User: The target is a bacterial DUF1573 domain-containing protein: MRNALIACALIIGLQTGPEMQLVPPKLELHADSAGFAQGRVKVLNRGGEPLQLRKVVPSCKCAAATVLTNPIYPLEVGEILVHINTRDWRDSISTVELEIESNAAPTRYVVTVHRRR

The starting binder is a nanobody: QVQLVESGGGLVQAGDSLTLSCAASGRTSSIFVMGWFRQHPGKEREFVASINLKKGSAYYADSVKGRFTISRDDVKNMVYLQMNSLKPEDTAVYYCAAAARSWRGGTLVIDLYWGQGTQVTVSS

Predicted structure:
């Protein structure tokens, strides 16, 4: 056997699956006078197969994310639109995490929002 | 490391066809996907087409489906973009791109490589 060595080589040789890169690596936003912030995240698929975004789960109810491009083909760049409502925040700066679920490895994305300049 | 060189750009009339070529050299065995992007004046690069070199699957932007075809020659390490029914809107600098795996420090990494671009101009 050693089928384990063959299996590892087959897995490595066949791993052309999707590979997500987020640009920028972290998002910095500034809330407007009404307390709302928005921004866009670019999603590059560095893999060899279509990236299927399944859902984007924010760490708080203050945030929403909209997938603008799906699927994202190999080497294509898609976008996720992010909206954050800071009106109930106590702090002048805080973070929201987005868990991006897809057919690639799960990815957490950090958004930092500055209230008041 | 990988080097990419585009060729085949030029000036054509609307409705014409043109074939772009991309020659890959260096560590070409590590390349697993190649593709084409284009950049219109004053705009960001946009995806045109890509091909998975292990599986042979090809993918296209909606704006070029049915008119453009990506293909490959694995022996020559070449990728081609056949562009048919060209429109003035296809005017751009076209870039070849590749993704390659490399093993660095015990970690498998994906590196991206770009060519220098070739101008395609489609006049009406």
């Amino acid at each position: 056997m050693r089928n384990a060595l063959i299996a590892c080589a087959l897995i490595i040789g066949l791993q052309t699956g999707p590979e997500m890169q987020l640009v920028p690596p972290k998002l910095e936003l500034h809330a407007d006078s009404a307390g709302f912030a928005q921004g866009r995240v670019k999603v590059l698929n560095r893999g060899g197969e279509p990236l299927q975004l399944r859902k984007v789960v924010p760490s708080c109810k203050c945030a929403a994310a909209t997938v603008l491009t799906n699927p994202i083909y190999p080497l294509e760049v898609g976008e996720i639109l992010v909206h954050i409502n800071t009106r109930d925040w106590r702090d002048s700066i805080s973070t929201v995490e987005l868990e991006i679920e897809s057919n690639a490895a799960p990815t957490r994305y950090v958004v930092t929002v500055h209230r008041r300049r | 490391q990988v080097q990419l060189v585009e060729s085949g750009g030029g000036l054509v009339q609307a409705g014409d066809s043109l074939t772009l070529s991309c020659a890959a050299s260096g560590r070409t065995s590590s390349i697993f996907v190649m593709g084409w992007f284009r950049q219109h004046p004053g705009k960001e690069r946009e995806f045109v087409a890509s091909i998975n070199l292990k599986k042979g699957s090809a993918y296209y932007a909606d704006s070029v489906k049915g008119r453009f075809t990506i293909s490959r020659d694995d022996v020559k390490n070449m990728v081609y973009l056949q562009m048919n029914s060209l429109k003035p809107e296809d005017t751009a600098v076209y870039y070849c791109a590749a993704a390659a795996r490399s093993w660095r420090g015990g970690t498998l990494v994906i590196d991206l490589y770009w060519g220098q671009g070739t101008q395609v101009t489609v006049s009406s």

Where do they meet?

Advisor: Numbering each chain sequentially, the site comprises the target's loop residues Gln15, Thr16, Glu19, Arg46 to Pro50, Tyr73 and Pro74, strand residues Leu44, Leu75 and Glu76, and helical Ile12. The nanobody uses all three CDR loops and some framework. The structures and binding effects discussed here may be plausible, but all are computed rather than measured.

User: Call the best design so far the template, and build each trial on it. What does K55H + I110V do?

Advisor: It is predicted to be advantageous, and becomes the template. In CDR2, His55 replaces the lysine's salt bridge to the target's Glu49 with a hydrogen bond. In CDR3, Val110 still rests against the target's Arg46, but loses the isoleucine's backbone hydrogen bond there and its contact with Glu19. These contacts don't explain the gain, and neither substitution can be credited alone.

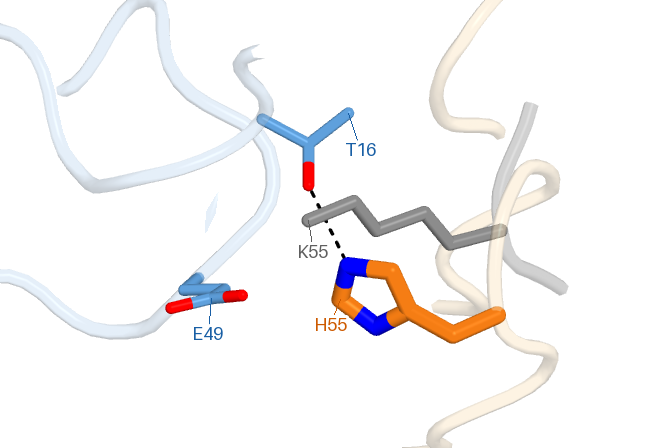
K55H near Thr16 and Glu49, with the old side chain gray, the new one orange and target residues blue. Throughout, dashed lines are the polar contacts of just the one model drawn; the text counts only contacts that most of the models share.

User: What about R101P + L112I, both in CDR3?

Advisor: Predicted binding is reduced. Arg101 hydrogen-bonds to the backbone of the target's Gln15 and pairs with Glu19, while proline, lacking a donor and a charge, makes no lasting contact. Ile112 adds the target's Leu75 to the existing Leu44 contact, so the lost arginine is the likelier cause.

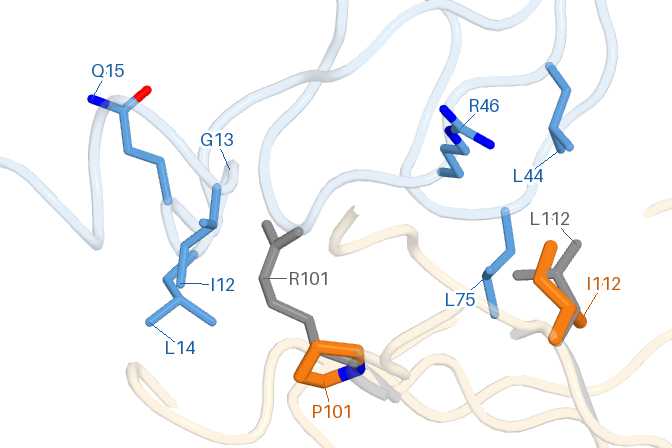
R101P + L112I with the target's Gln15, Leu44, Arg46 and Leu75.

User: And F32Y + W103Y?

Advisor: The pair is predicted to be severely damaging. Phe32 in CDR1 lies across the target's Thr16, Gly47 and Gly48, where the glycines leave backbone exposed to a flat ring. Tyrosine hydrogen-bonds to the Arg46 backbone, but of the old contacts keeps only Gly47. Position 103 in CDR3 engages the target with neither residue, although an effect on loop shape remains possible.

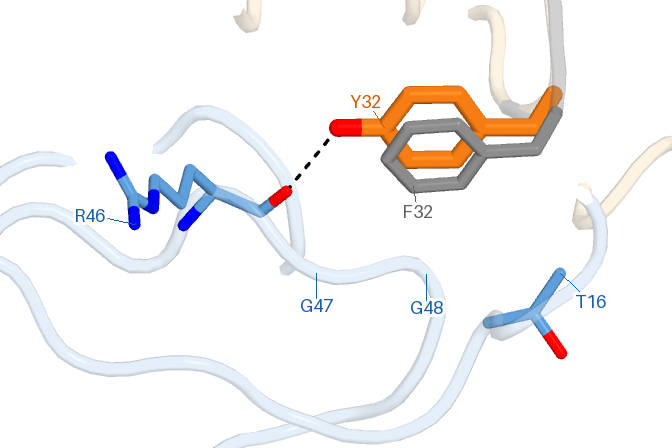
F32Y beside the target's Thr16, Arg46, Gly47 and Gly48.

User: How does Y59L fare?

Advisor: It comes out far behind in the prediction. Tyr59 in CDR2 rests against the target's Glu49, Pro50 and Tyr73, and with leucine the binder cannot be placed reliably. Aromatic rings stack well against proline and tyrosine, so hydrophobicity alone is probably insufficient here.

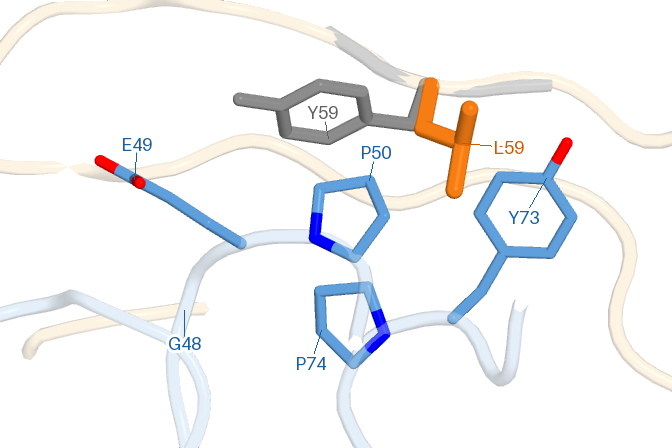
Y59L overlaid on the earlier design's pose, near the target's Glu49, Pro50 and Tyr73.

User: What happens with K54T + A97L?

Advisor: This variant is predicted to bind worse. In CDR2, Lys54 leans on the target's Thr16, which the shorter threonine only grazes. In CDR3, Leu97 reaches the target's Leu75 more fully than alanine does, but the binder's Val33, Phe37 and Leu112 lose contacts. The extra bulk may shift the fit, though either substitution could be responsible.

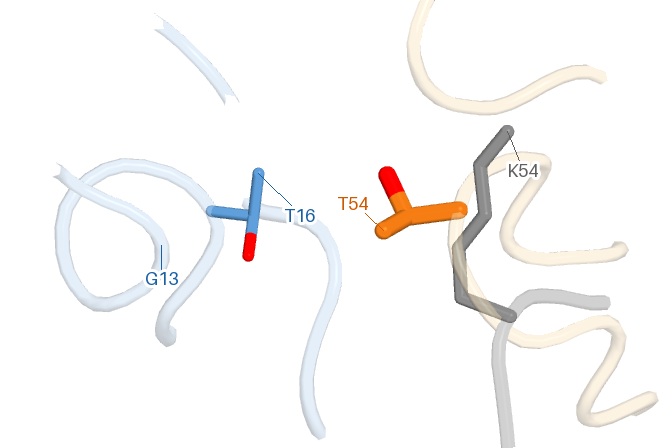
K54T near the target's Gly13 and Thr16.

User: What does N52R + L112S do?

Advisor: The modelled interface deteriorates sharply, leaving no trustworthy arrangement of the complex. Asn52 in CDR2 hydrogen-bonds to the target's Thr16 and Gly48 backbone, a spot that may be too tight for arginine. Small, polar serine is also a poor substitute for Leu112 against the target's Leu44. The two effects cannot be separated.

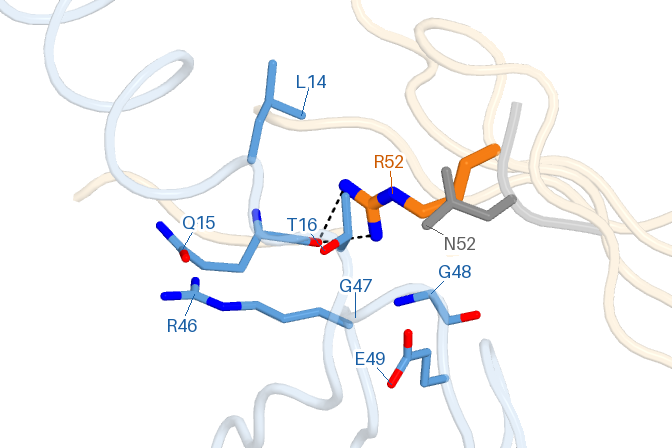
N52R among the target's Thr16, Gly47, Gly48 and Glu49.

User: And L112I by itself?

Advisor: Predicted binding is improved, and this becomes the template. Leucine touches the target's Leu44, whereas isoleucine spans Leu44 and Leu75, and the binder's Ala99 now meets Leu75 too. Branching closer to the backbone apparently suits this hydrophobic patch. The result also points to proline as the liability in R101P + L112I.

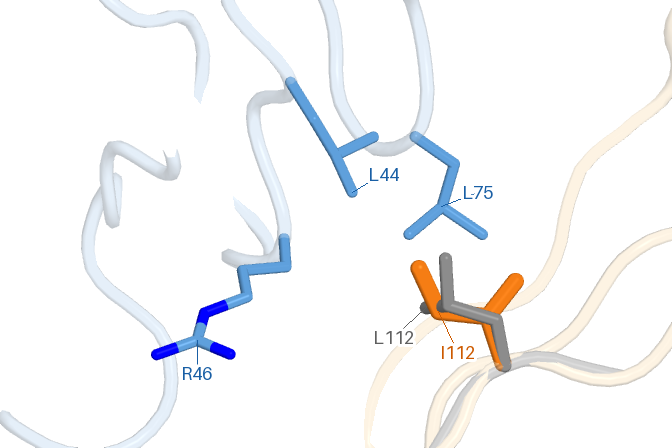
L112I with the target's Leu44, Arg46 and Leu75.

User: What about H55K + A58T in CDR2?

Advisor: It comes out ahead in the prediction, so both are carried forward. His55, which in this template hydrogen-bonds to the target's Thr16, reverts to a lysine that just brushes Thr16 and Glu49. Position 58 holds no contact before or after. However, the binder's Asn52, Ser57 and Tyr59 all gain hydrogen bonds to Glu49, suggesting that the loop settles better around that carboxylate. Which substitution does this is unresolved.

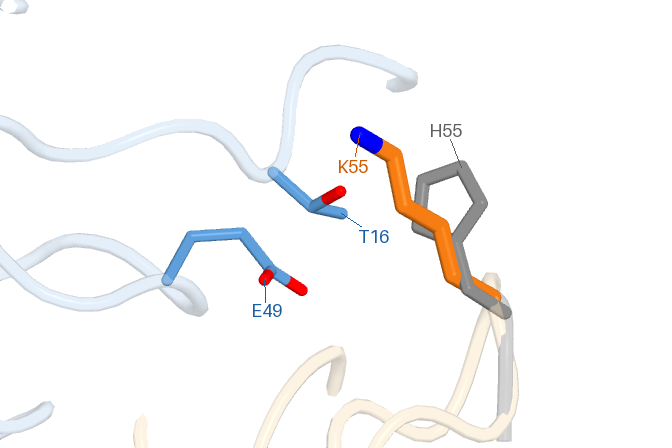
H55K near the target's Thr16 and Glu49, with the old binder overlaid on the new pose.

User: How does S50V + R101T compare?

Advisor: It is predicted to bind much worse. Val50 in CDR2 touches the target's Pro74 as serine does. Thr101 stays against the target's Gln15 but loses arginine's hydrogen bond to its backbone, perhaps for lack of reach. The binder's Ser57 also releases Glu49, so the cost may be spread across both loops.

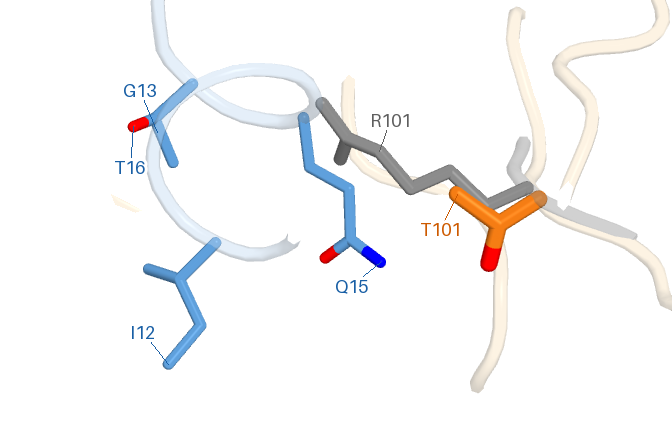
R101T near the target's Ile12, Gln15 and Thr16.

User: And A97H + L108V, both in CDR3?

Advisor: Predicted binding is greatly reduced. His97 presses on the target's Leu75 and Val108 on its Ile12, where the old residues make only glancing contact. Yet the binder's Asn52, Ser57 and Tyr59 lose their hydrogen bonds to Glu49. Closer contact in CDR3 may come at the expense of the fit in CDR2.

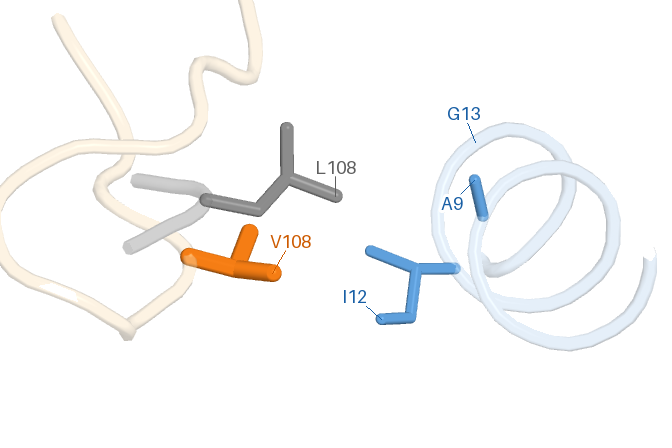
L108V beside the target's Ala9, Ile12 and Gly13.

User: What is the effect of A99S + I112V?

Advisor: Together they are predicted to be highly damaging. Ser99 in CDR3 trades alanine's contact with the target's Leu75 for a hydrogen bond to the Arg46 backbone. Val112 likewise leaves Leu44 and Leu75 for Arg46. The new polar bond apparently cannot compensate for uncovering the hydrophobic patch.

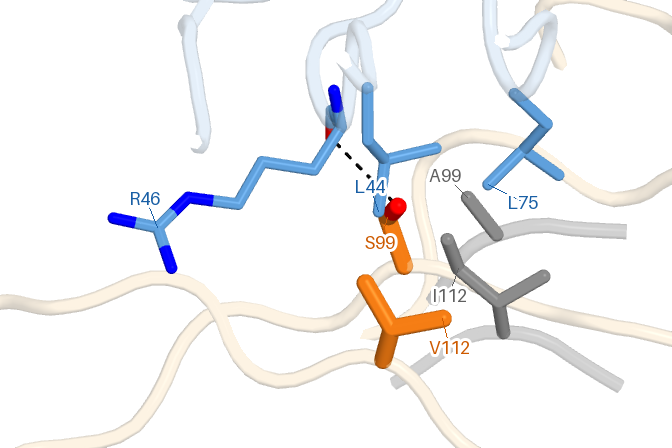
A99S + I112V with the target's Leu44, Arg46 and Leu75.

User: What about R101S + I112L?

Advisor: The pair comes out behind in the prediction. Ser101 still touches and hydrogen-bonds to the target's Gln15, though the bond is no longer to its backbone. Leu112 reaches both Leu44 and Leu75 here, but the binder's Ala99 loses Leu75. That fits the earlier preference for isoleucine, although serine may contribute.

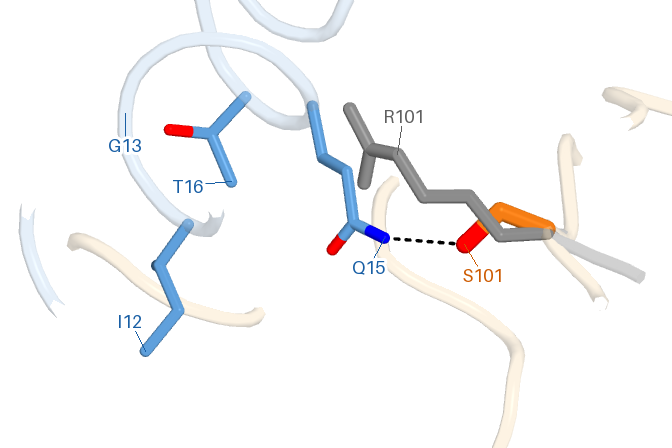
R101S near the target's Ile12, Gln15 and Thr16.

User: How does A97L + I112V do?

Advisor: The modelled interface deteriorates badly. Leu97 gains contact with the target's Leu75, while Val112 gives up Leu44 and Leu75 and merely skims Arg46. The CDR2 hydrogen bonds to Glu49 disappear too. Valine again seems too short for the patch, though Leu97 is also suspect.

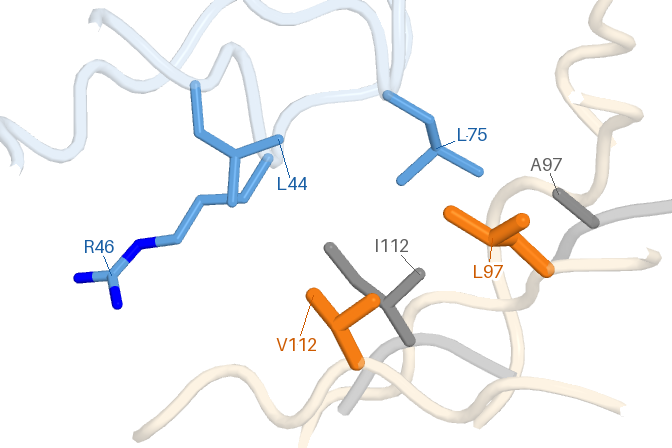
A97L + I112V with the target's Leu44, Arg46 and Leu75.

User: And F32L + R101S?

Advisor: This design is predicted to bind far worse. Leu32 abandons the target's Thr16, Gly47 and Gly48 for Gln15, while Ser101 loses arginine's hold on Gln15 and finds no stable partner. R101S costs less when paired with I112L, which hints that the missing phenylalanine ring matters.

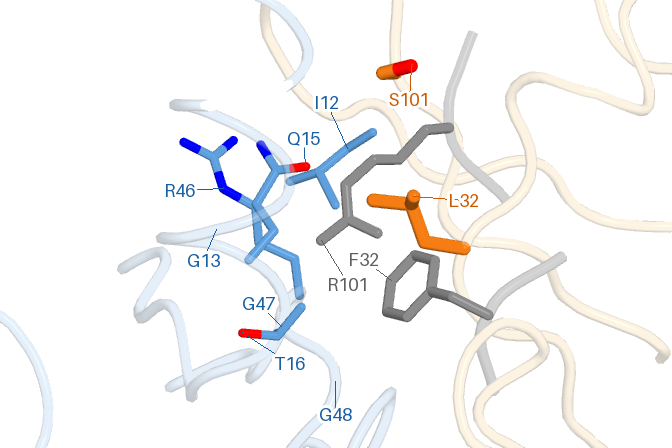
F32L + R101S around the target's Gln15, Thr16, Gly47 and Gly48.

User: What does A97M do alone?

Advisor: It is predicted to be strongly damaging. Methionine contacts the target's Leu75 more fully than alanine, but the binder's Val33 loses Gly48, Phe37 loses Glu76 and Asn52 loses its bond to Glu49. This isolates position 97, and suggests that a large side chain there nudges the binder out of register, consistent with the leucine and histidine variants.

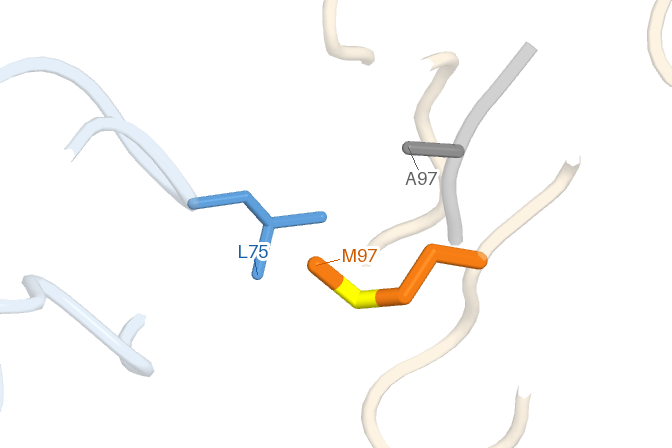
A97M beside the target's Leu75.

User: What about S57R + Y59K?

Advisor: Predicted binding is drastically reduced, and no dependable pose emerges. Ser57 and Tyr59 both hydrogen-bond to the target's Glu49, and the tyrosine also lies against Pro50 and Tyr73. Positive charges might seem suited to a glutamate, but these long, flexible side chains probably reproduce neither the bonding geometry nor the ring's surface.

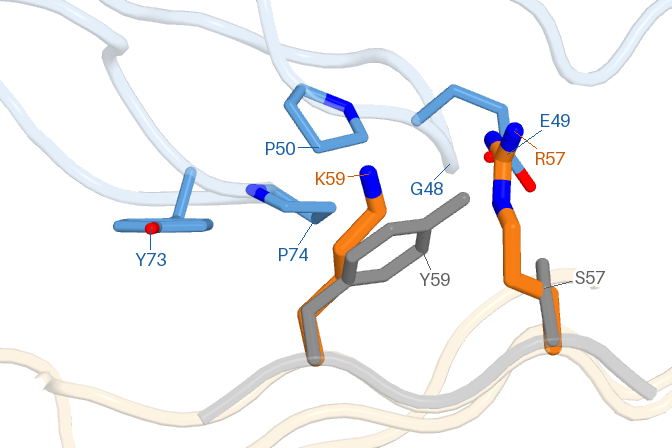
S57R + Y59K overlaid on the earlier design's pose, near the target's Glu49, Pro50 and Tyr73.

User: How does K54H + I112Y fare?

Advisor: It falls well behind in the prediction. His54 keeps lysine's contact with the target's Thr16, and Tyr112 keeps isoleucine's with Leu44 and Leu75. Elsewhere the binder's Ser50 loses Pro74 and Ala99 loses Leu75. Tyrosine may crowd the patch, but the contacts don't fully explain so large a drop.

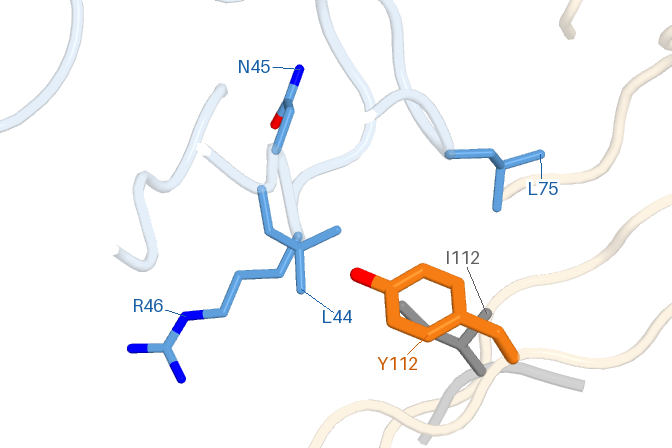
I112Y with the target's Leu44, Arg46 and Leu75.

User: And Y59K without S57R?

Advisor: It too is predicted to bind much worse, with the binder's placement uncertain. Replacing Tyr59, which bonds to the target's Glu49 and covers Pro50 and Tyr73, is therefore enough for a severe loss. Neither leucine nor lysine stands in for it, suggesting that the aromatic ring is important, perhaps along with its hydroxyl.

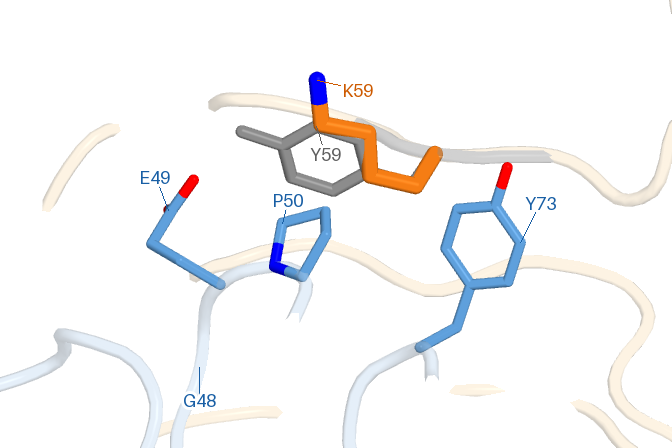
Y59K overlaid on the earlier design's pose, near the target's Glu49, Pro50 and Tyr73.

User: Which design is best overall?

Advisor: It is the template carrying A58T + I110V + L112I, with position 55 back at its original lysine. It is predicted to bind far better than the starting nanobody, with a confidently modelled interface.

Its sequence is: QVQLVESGGGLVQAGDSLTLSCAASGRTSSIFVMGWFRQHPGKEREFVASINLKKGSTYYADSVKGRFTISRDDVKNMVYLQMNSLKPEDTAVYYCAAAARSWRGGTLVVDIYWGQGTQVTVSS

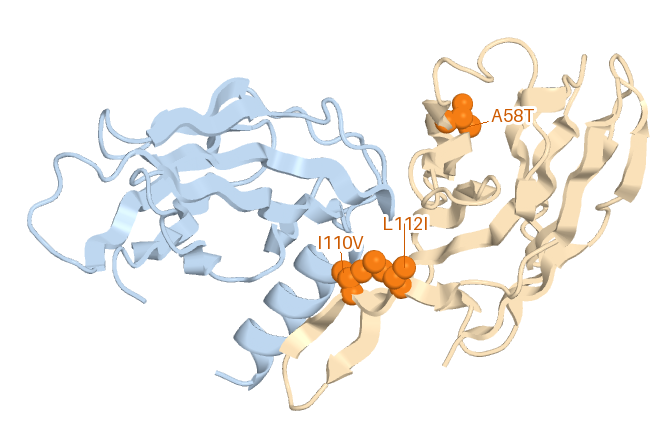
The whole final complex, with the target pale blue, the binder pale orange and side chains that differ from the start as orange spheres.

User: What does this target want from a binder?

Advisor: The predictions favor close hydrophobic cover of the target's Leu44 and Leu75. Isoleucine does this best of the residues tried at binder position 112, supported by small alanines at 97 and 99. Val33, Phe37 and Phe47 cover the neighboring surface around Leu75, though they go untested.

Around the target's Glu49, they favor neutral hydrogen-bond donors: the binder's Asn52, Ser57 and especially Tyr59, which also rests against Pro50 and Tyr73. Phe32 appears to suit the surface formed by Thr16, Gly47 and Gly48, and Arg101 the backbone of Gln15, although that evidence comes from paired substitutions. Thr58 and Val110 belong to the best design, but their individual value is unknown.

The predictions disfavor replacing Tyr59 with leucine or lysine, enlarging Ala97, shortening Arg101, and putting a smaller or aromatic residue at 112. An added contact is no guarantee of better predicted binding, since it often comes with losses elsewhere in the interface.